# Minibinder substitutions against a putative Entamoeba kinase

The target was a putative serine/threonine kinase from Entamoeba, possibly a single domain of it.

Target sequence: MMMTNMTFTKGIETPKYMAPEVLNRQHYKMRSDIYSFSITMLQIITWQDPFPKTLYPHPWDIADTITTGKRTNIIKEVQEDIKEIIEKSWQQELNKRLITINEIVRMLERIENT

Starting binder: EIAKLAELLERIIEGGSRRDSIRFLRLLASFLASHGEHELLSEIADIVTAAMAESRARRARRSQ

Modelled complex:
């Protein structure tokens, strides 16, 4: 009884009871969050909006730019050390976006300490 | 953790150094790595966007 209740509850939280599409969504979510962090890095470093309403009045204007693999030109203002992190983090193809959040932490620590 | 992030962001808003920005990003990345909470990125993006607007308004008034 307690094992059944624990298994039922834990089954929702553990991989062995998750459907393949749920596990795949979690993998894509992690890589999606890496992309989102790259945009935050760009905003903080350059103090610019990469998608200003004057150029992107509607959300689909932004979506069209991103999905075609185009990237904001303000990346050109970023020094090479941070630029490397951003560019690895926003690769269009998920199989090329292999940088992890822990690697980002280590790269930023290295830059911070130089 | 959250308090330090807010402190650094306030320094960046007021014209903080590149070092402040890098430290902020490292702490934010470390927090995300430890907690796995991703809604924080959306909240940070909104705060940064608002702060950029506020920064531009302050600079315009300073010139009078």
């Amino acid at each position: 009884m307690m094992m059944t209740n624990m298994t039922f509850t834990k089954g929702i939280e553990t991989p062995k009871y998750m459907a393949p599409e749920v596990l795949n969504r979690q993998h894509y979510k992690m890589r999606s969050d890496i992309y989102s962090f790259s945009i935050t890095m760009l905003q903080i470093i350059t103090w610019q909006d990469p998608f200003p309403k004057t150029l992107y009045p509607h959300p689909w204007d932004i979506a069209d730019t991103i999905t075609t693999g185009k990237r904001t030109n303000i990346i050109k203002e970023v020094q090479e050390d941070i630029k490397e992190i951003i560019e690895k983090s926003w690769q269009q193809e998920l199989n090329k976006r292999l940088i992890t959040i822990n690697e980002i932490v280590r790269m930023l620590e290295r830059i911070e300490n130089t | 953790e959250i308090a330090k992030l807010a402190e650094l962001l306030e320094r960046i808003i007021e014209g903080g150094s590149r070092r402040d920005s890098i430290r902020f990003l490292r702490l934010l990345a470390s927090f995300l790595a430890s907690h796995g909470e991703h809604e924080l990125l959306s909240e940070i993006a909104d705060i940064v966007t608002a702060a950029m607007a506020e920064s531009r308004a302050r600079r315009a008034r300073r010139s009078q």

All structures and effects on binding described here were computed, not measured in an experiment.

## Helices 2 and 3 and the loop after helix 1

The first design made the substitution R26Y in binder helix 2, where arginine lay against target L108 and E109 and formed a salt bridge with E112. It ranked level with the starting binder, which remained the reference, the best design so far. Tyrosine lost the salt bridge but added contact with target V105, so broader packing may have offset the missing charge.

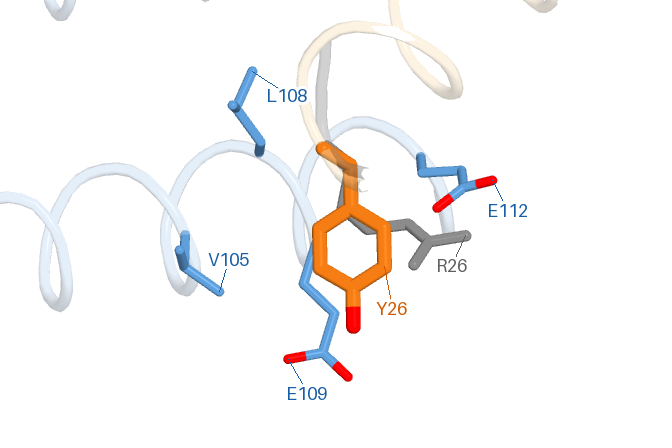
R26Y is shown with target V105, L108, E109 and E112, with the old side chain gray, the new one orange and the target's residues blue. Here and below, any dashes link polar atoms that lie close in one sampled model; a bond that most other predictions lack is treated as absent in the text.

Farther along helix 2, L32Y replaced a leucine resting on target F37. The prediction hardly moved, and leucine stayed. Tyrosine left F37, touched target I101 and hydrogen-bonded to D33, apparently an even trade of nonpolar contact for a partly polar one.

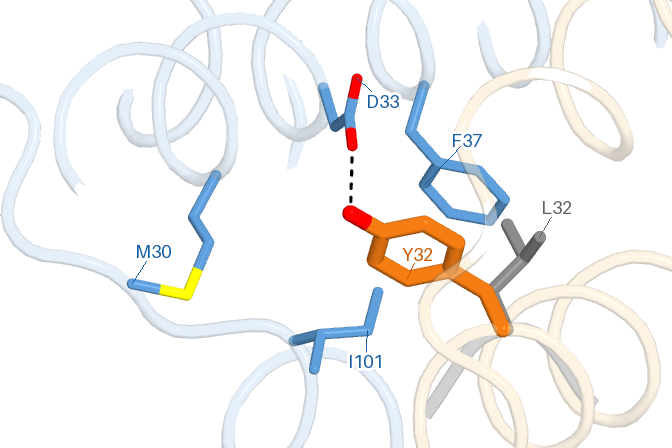
L32Y is shown with target M30, D33, F37 and I101.

In helix 3, L41M changed a leucine that touched target S36 and F37. This design ranked better and became the reference. Methionine kept those neighbors and also reached target D33, while binder S55 gained packing and a hydrogen bond with target W47. The longer, more flexible side chain may have let the whole helix settle more closely.

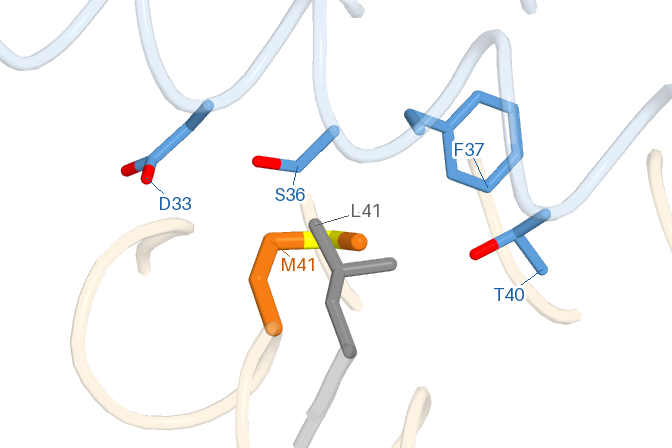
L41M is shown with target D33, S36, F37 and T40.

G15N altered a loop glycine with no lasting target contact. The predicted effect was neutral, and the reference stood. Asparagine also stayed clear of the target and, like glycine, is often comfortable in turns.

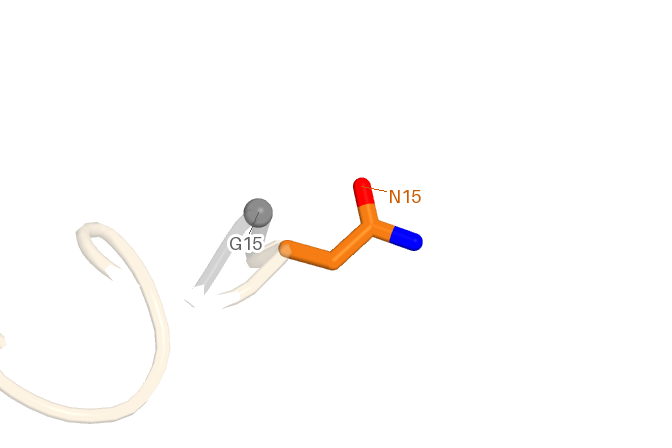
G15N is shown, with no target residue near enough to draw.

## Helix 2 along target I44 and F37

L25E put a carboxylate in place of a binder leucine nestled against target M41, I44 and I45. It was predicted to diminish binding greatly and was dropped. The binder could no longer be placed reliably on the target, so no new contacts could be read. Burying a charge among nonpolar side chains was the likely cost.

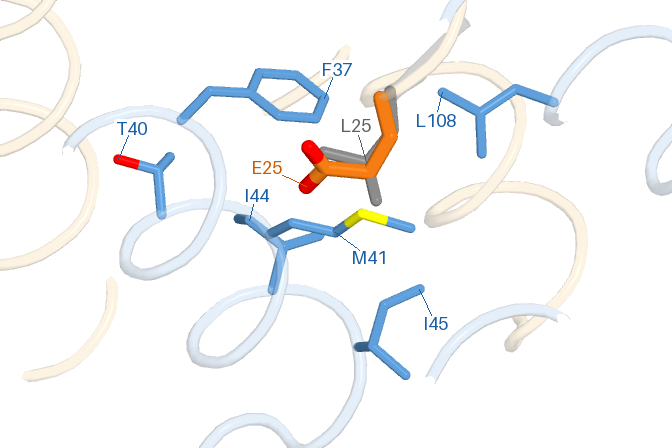
L25E is shown with target F37, T40, M41, I44, I45 and L108.

A turn away, L28F enlarged a binder residue touching target F37. It came out even with the reference and was not kept. Phenylalanine held that contact and extended to target T40, suggesting room for a ring but little reward for one.

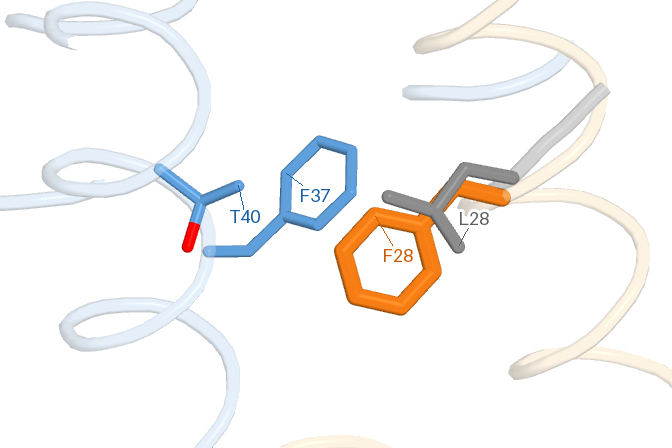
L28F is shown with target F37 and T40.

A29P replaced the adjacent alanine, which also faced target F37. The substitution was computed to be unfavorable, so alanine remained. Proline touched target F37 and I101, but binder L32 lost F37 and binder A33 lost I101. Lacking a backbone NH, proline probably distorted the helix and displaced the following turn.

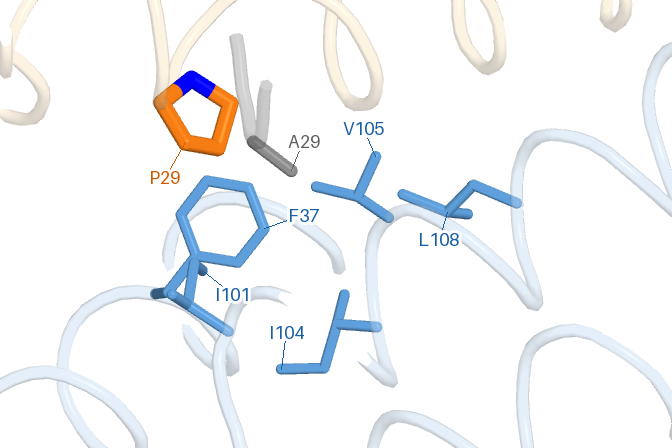
A29P is shown with target F37, I101, I104, V105 and L108.

S34H changed a helix 2 serine that had no consistent target partner. The design ranked about the same and was set aside. A hydrogen bond involving the backbone appeared with target K10, but such an exposed bond may offer little over one to water.

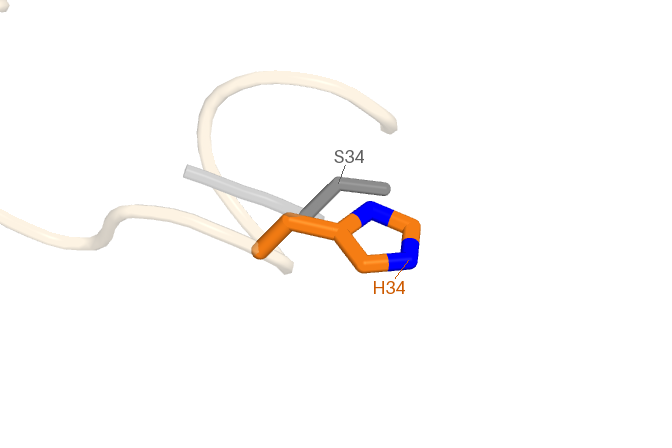
S34H is shown, with no target residue close enough to include.

## Around target W47, T40 and E112

In helix 1, L9F replaced a leucine that only grazed target I44 and W47. It came out behind in the prediction and was discarded. Phenylalanine brushed I44 alone, although binder T49 gained a hydrogen bond to target Q43. These contacts left the result unexplained; the ring may have fitted poorly between the binder's own helices.

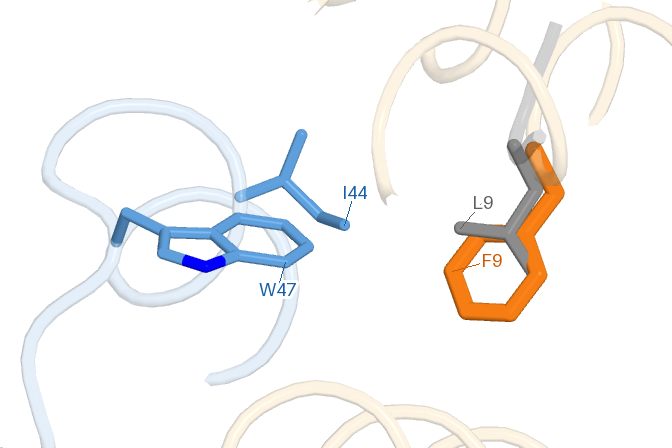
L9F is shown with target I44 and W47.

A51G removed a helix 3 methyl group in light contact with target W47. This ranked worse, and the reference was unchanged. Glycine still skimmed W47, so its weaker preference for a helix was a likelier cause than any lost contact.

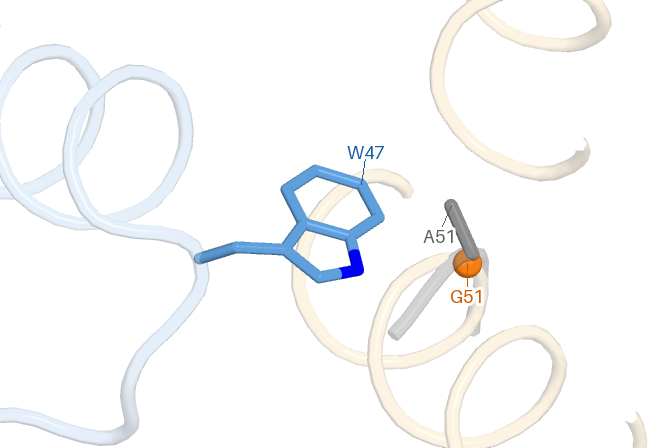
A51G is shown with target W47.

R19V exchanged a helix 2 arginine that did not regularly meet the target. Predicted binding was essentially unchanged, and arginine was retained. Valine made no steady contact either, suggesting that this charge contributed little despite lying near target E112.

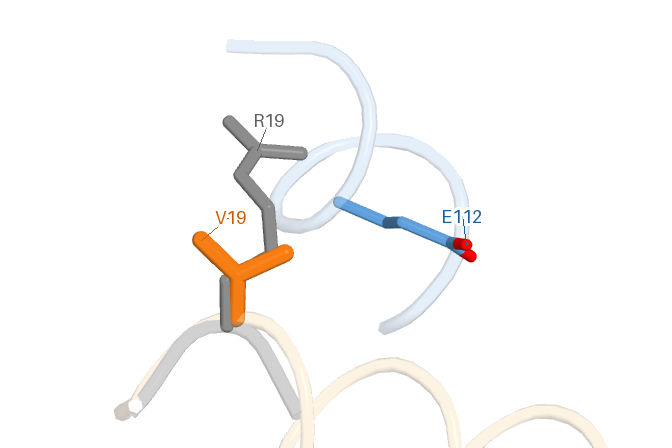
R19V is shown with target E112.

A45T replaced a helix 3 alanine with no persistent target contact. It was predicted to boost binding and joined L41M in the reference. Threonine just reached target T40. Its extra bulk may have filled a small gap, though so faint a contact was only a partial explanation.

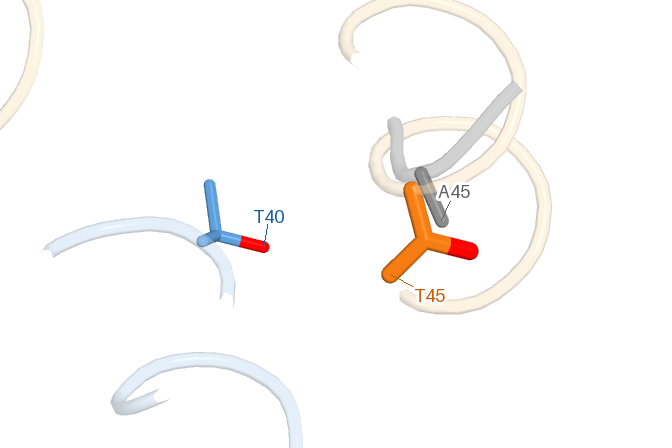
A45T is shown with target T40.

Back in helix 1, I13G stripped away a side chain that lightly touched target W47. The design fell behind in the prediction and was not adopted. Glycine stayed marginally in contact, and binder L9 now lay against W47. As at position 51, glycine probably loosened the helix, here also removing nonpolar bulk.

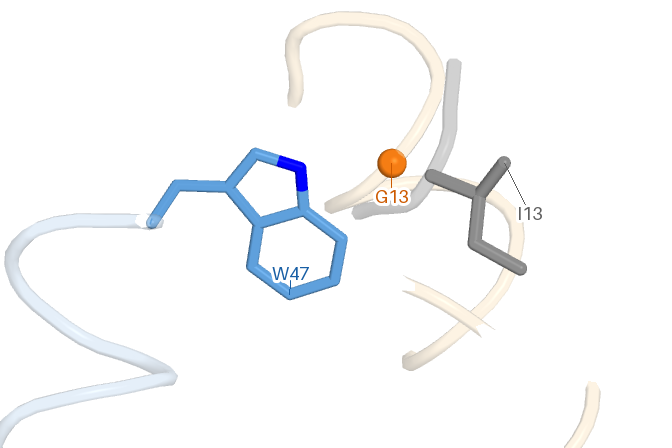
I13G is shown with target W47.

## The D33 and E112 patches and the binder's N-terminus

M41L restored the original leucine, now alongside binder T45, in place of a methionine spanning target D33, S36 and F37. It ranked far worse, so methionine stayed. Leucine touched target S36, F37 and T40 but missed D33, and binder S55 lost its packing against target W47. Both comparisons at this position thus suggested that methionine's reach helped seat helix 3.

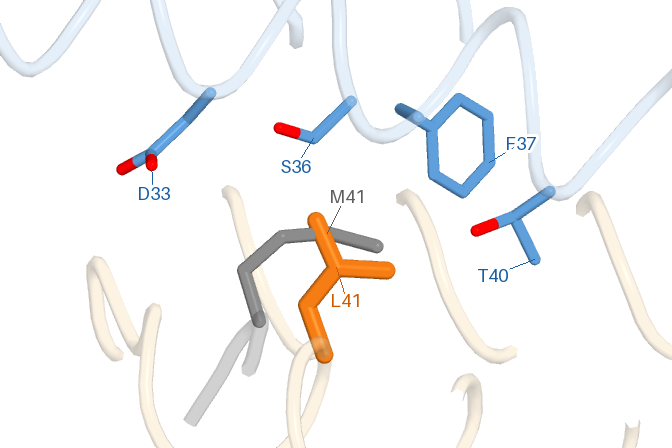
M41L is shown with target D33, S36, F37 and T40.

I22L changed the branching of a helix 2 residue lying against target I111 and E112. It was computed to be unfavorable and was left out. Leucine kept I111 but traded E112 for target I82, while binder R18 lost its packing with target Q79 and its salt bridge to D81. The altered shape seemed to shift this end of the helix at the expense of those interactions.

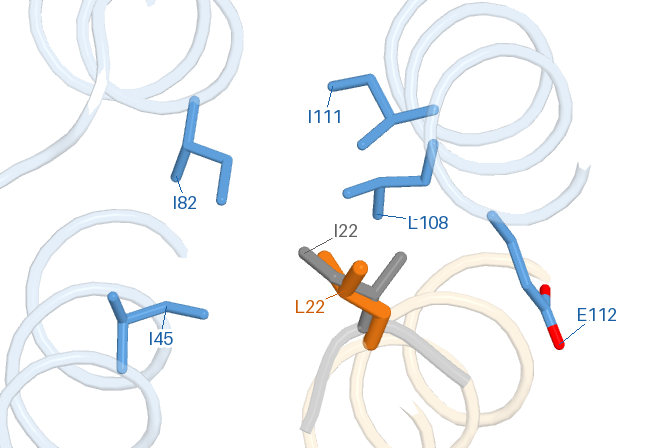
I22L is shown with target I45, I82, L108, I111 and E112.

E1S replaced the binder's N-terminal glutamate, which made no steady contact with the target. It came out ahead in the prediction and entered the reference. Serine made none either, so contacts did not account for the gain. Serine can cap the start of a helix, and removing a negative charge might also have helped.

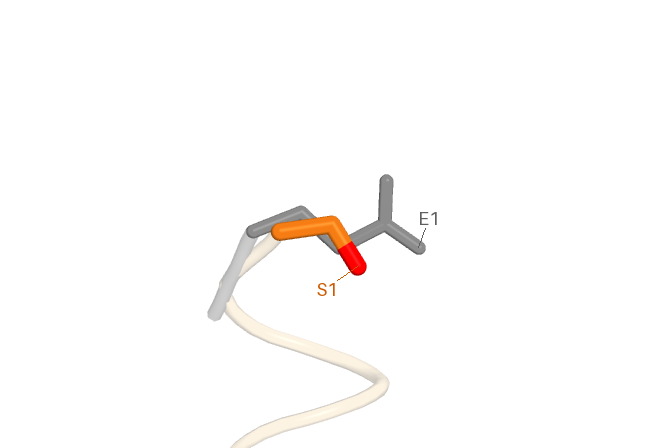
E1S is shown, with no target residue within drawing range.

R26H revisited the binder arginine that touched target L108 and E109 and paired with E112. The design ranked worse, and arginine was kept. Histidine retained the packing but offered E112 a hydrogen bond in place of the salt bridge, and binder H38 lost its hold on target D33. Tyrosine had given up the salt bridge without penalty in an earlier reference, so the smaller histidine perhaps lacked the compensating reach to target V105.

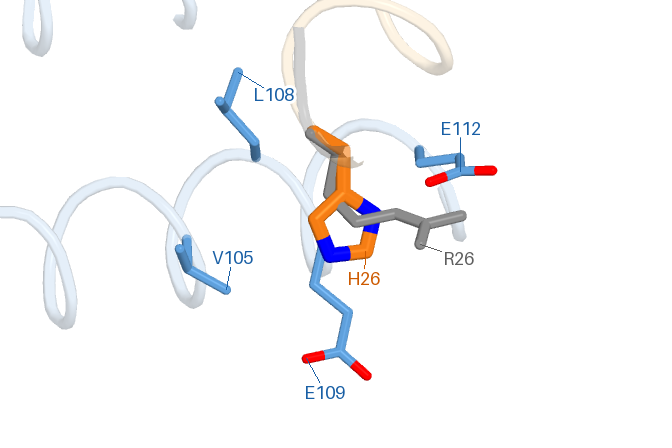
R26H is shown with target V105, L108, E109 and E112.

## The assembled interface

The best design overall combined E1S, L41M and A45T. It ranked far better than the starting binder, and its interface was predicted with confidence.

Final binder: SIAKLAELLERIIEGGSRRDSIRFLRLLASFLASHGEHELMSEITDIVTAAMAESRARRARRSQ

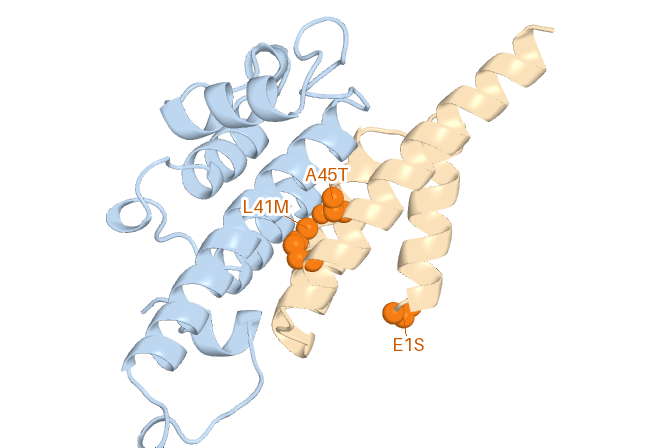
The whole final complex is shown, with the target pale blue, the binder pale orange and the side chains that differ from the start as orange spheres.

## What the predictions favored on this target

The predictions favored a nonpolar face on helix 2, with binder L25 against target M41, I44 and I45, and binder L28, A29 and L32 around target F37. Positions 28 and 32 accepted aromatic rings without gain. Isoleucine was preferred to leucine at 22, and position 26 suited either arginine, pairing with target E112, or tyrosine, with its broader packing.

On helix 3, they favored flexible methionine at 41, across target D33, S36 and F37, and threonine at 45 beside target T40. Binder I12, I13, M52 and S55 surrounded target W47. Binder R18, R23 and H38 made polar links to target D81, E112 and D33, respectively, though none was substituted directly. Away from the interface, serine was preferred to glutamate at position 1, while positions 15, 19 and 34 tolerated the changes tried.

The substitutions to avoid, by these predictions, were above all glutamate at 25 and a return to leucine at 41, followed by proline at 29, glycine at 13 or 51, phenylalanine at 9, leucine at 22 and histidine at 26.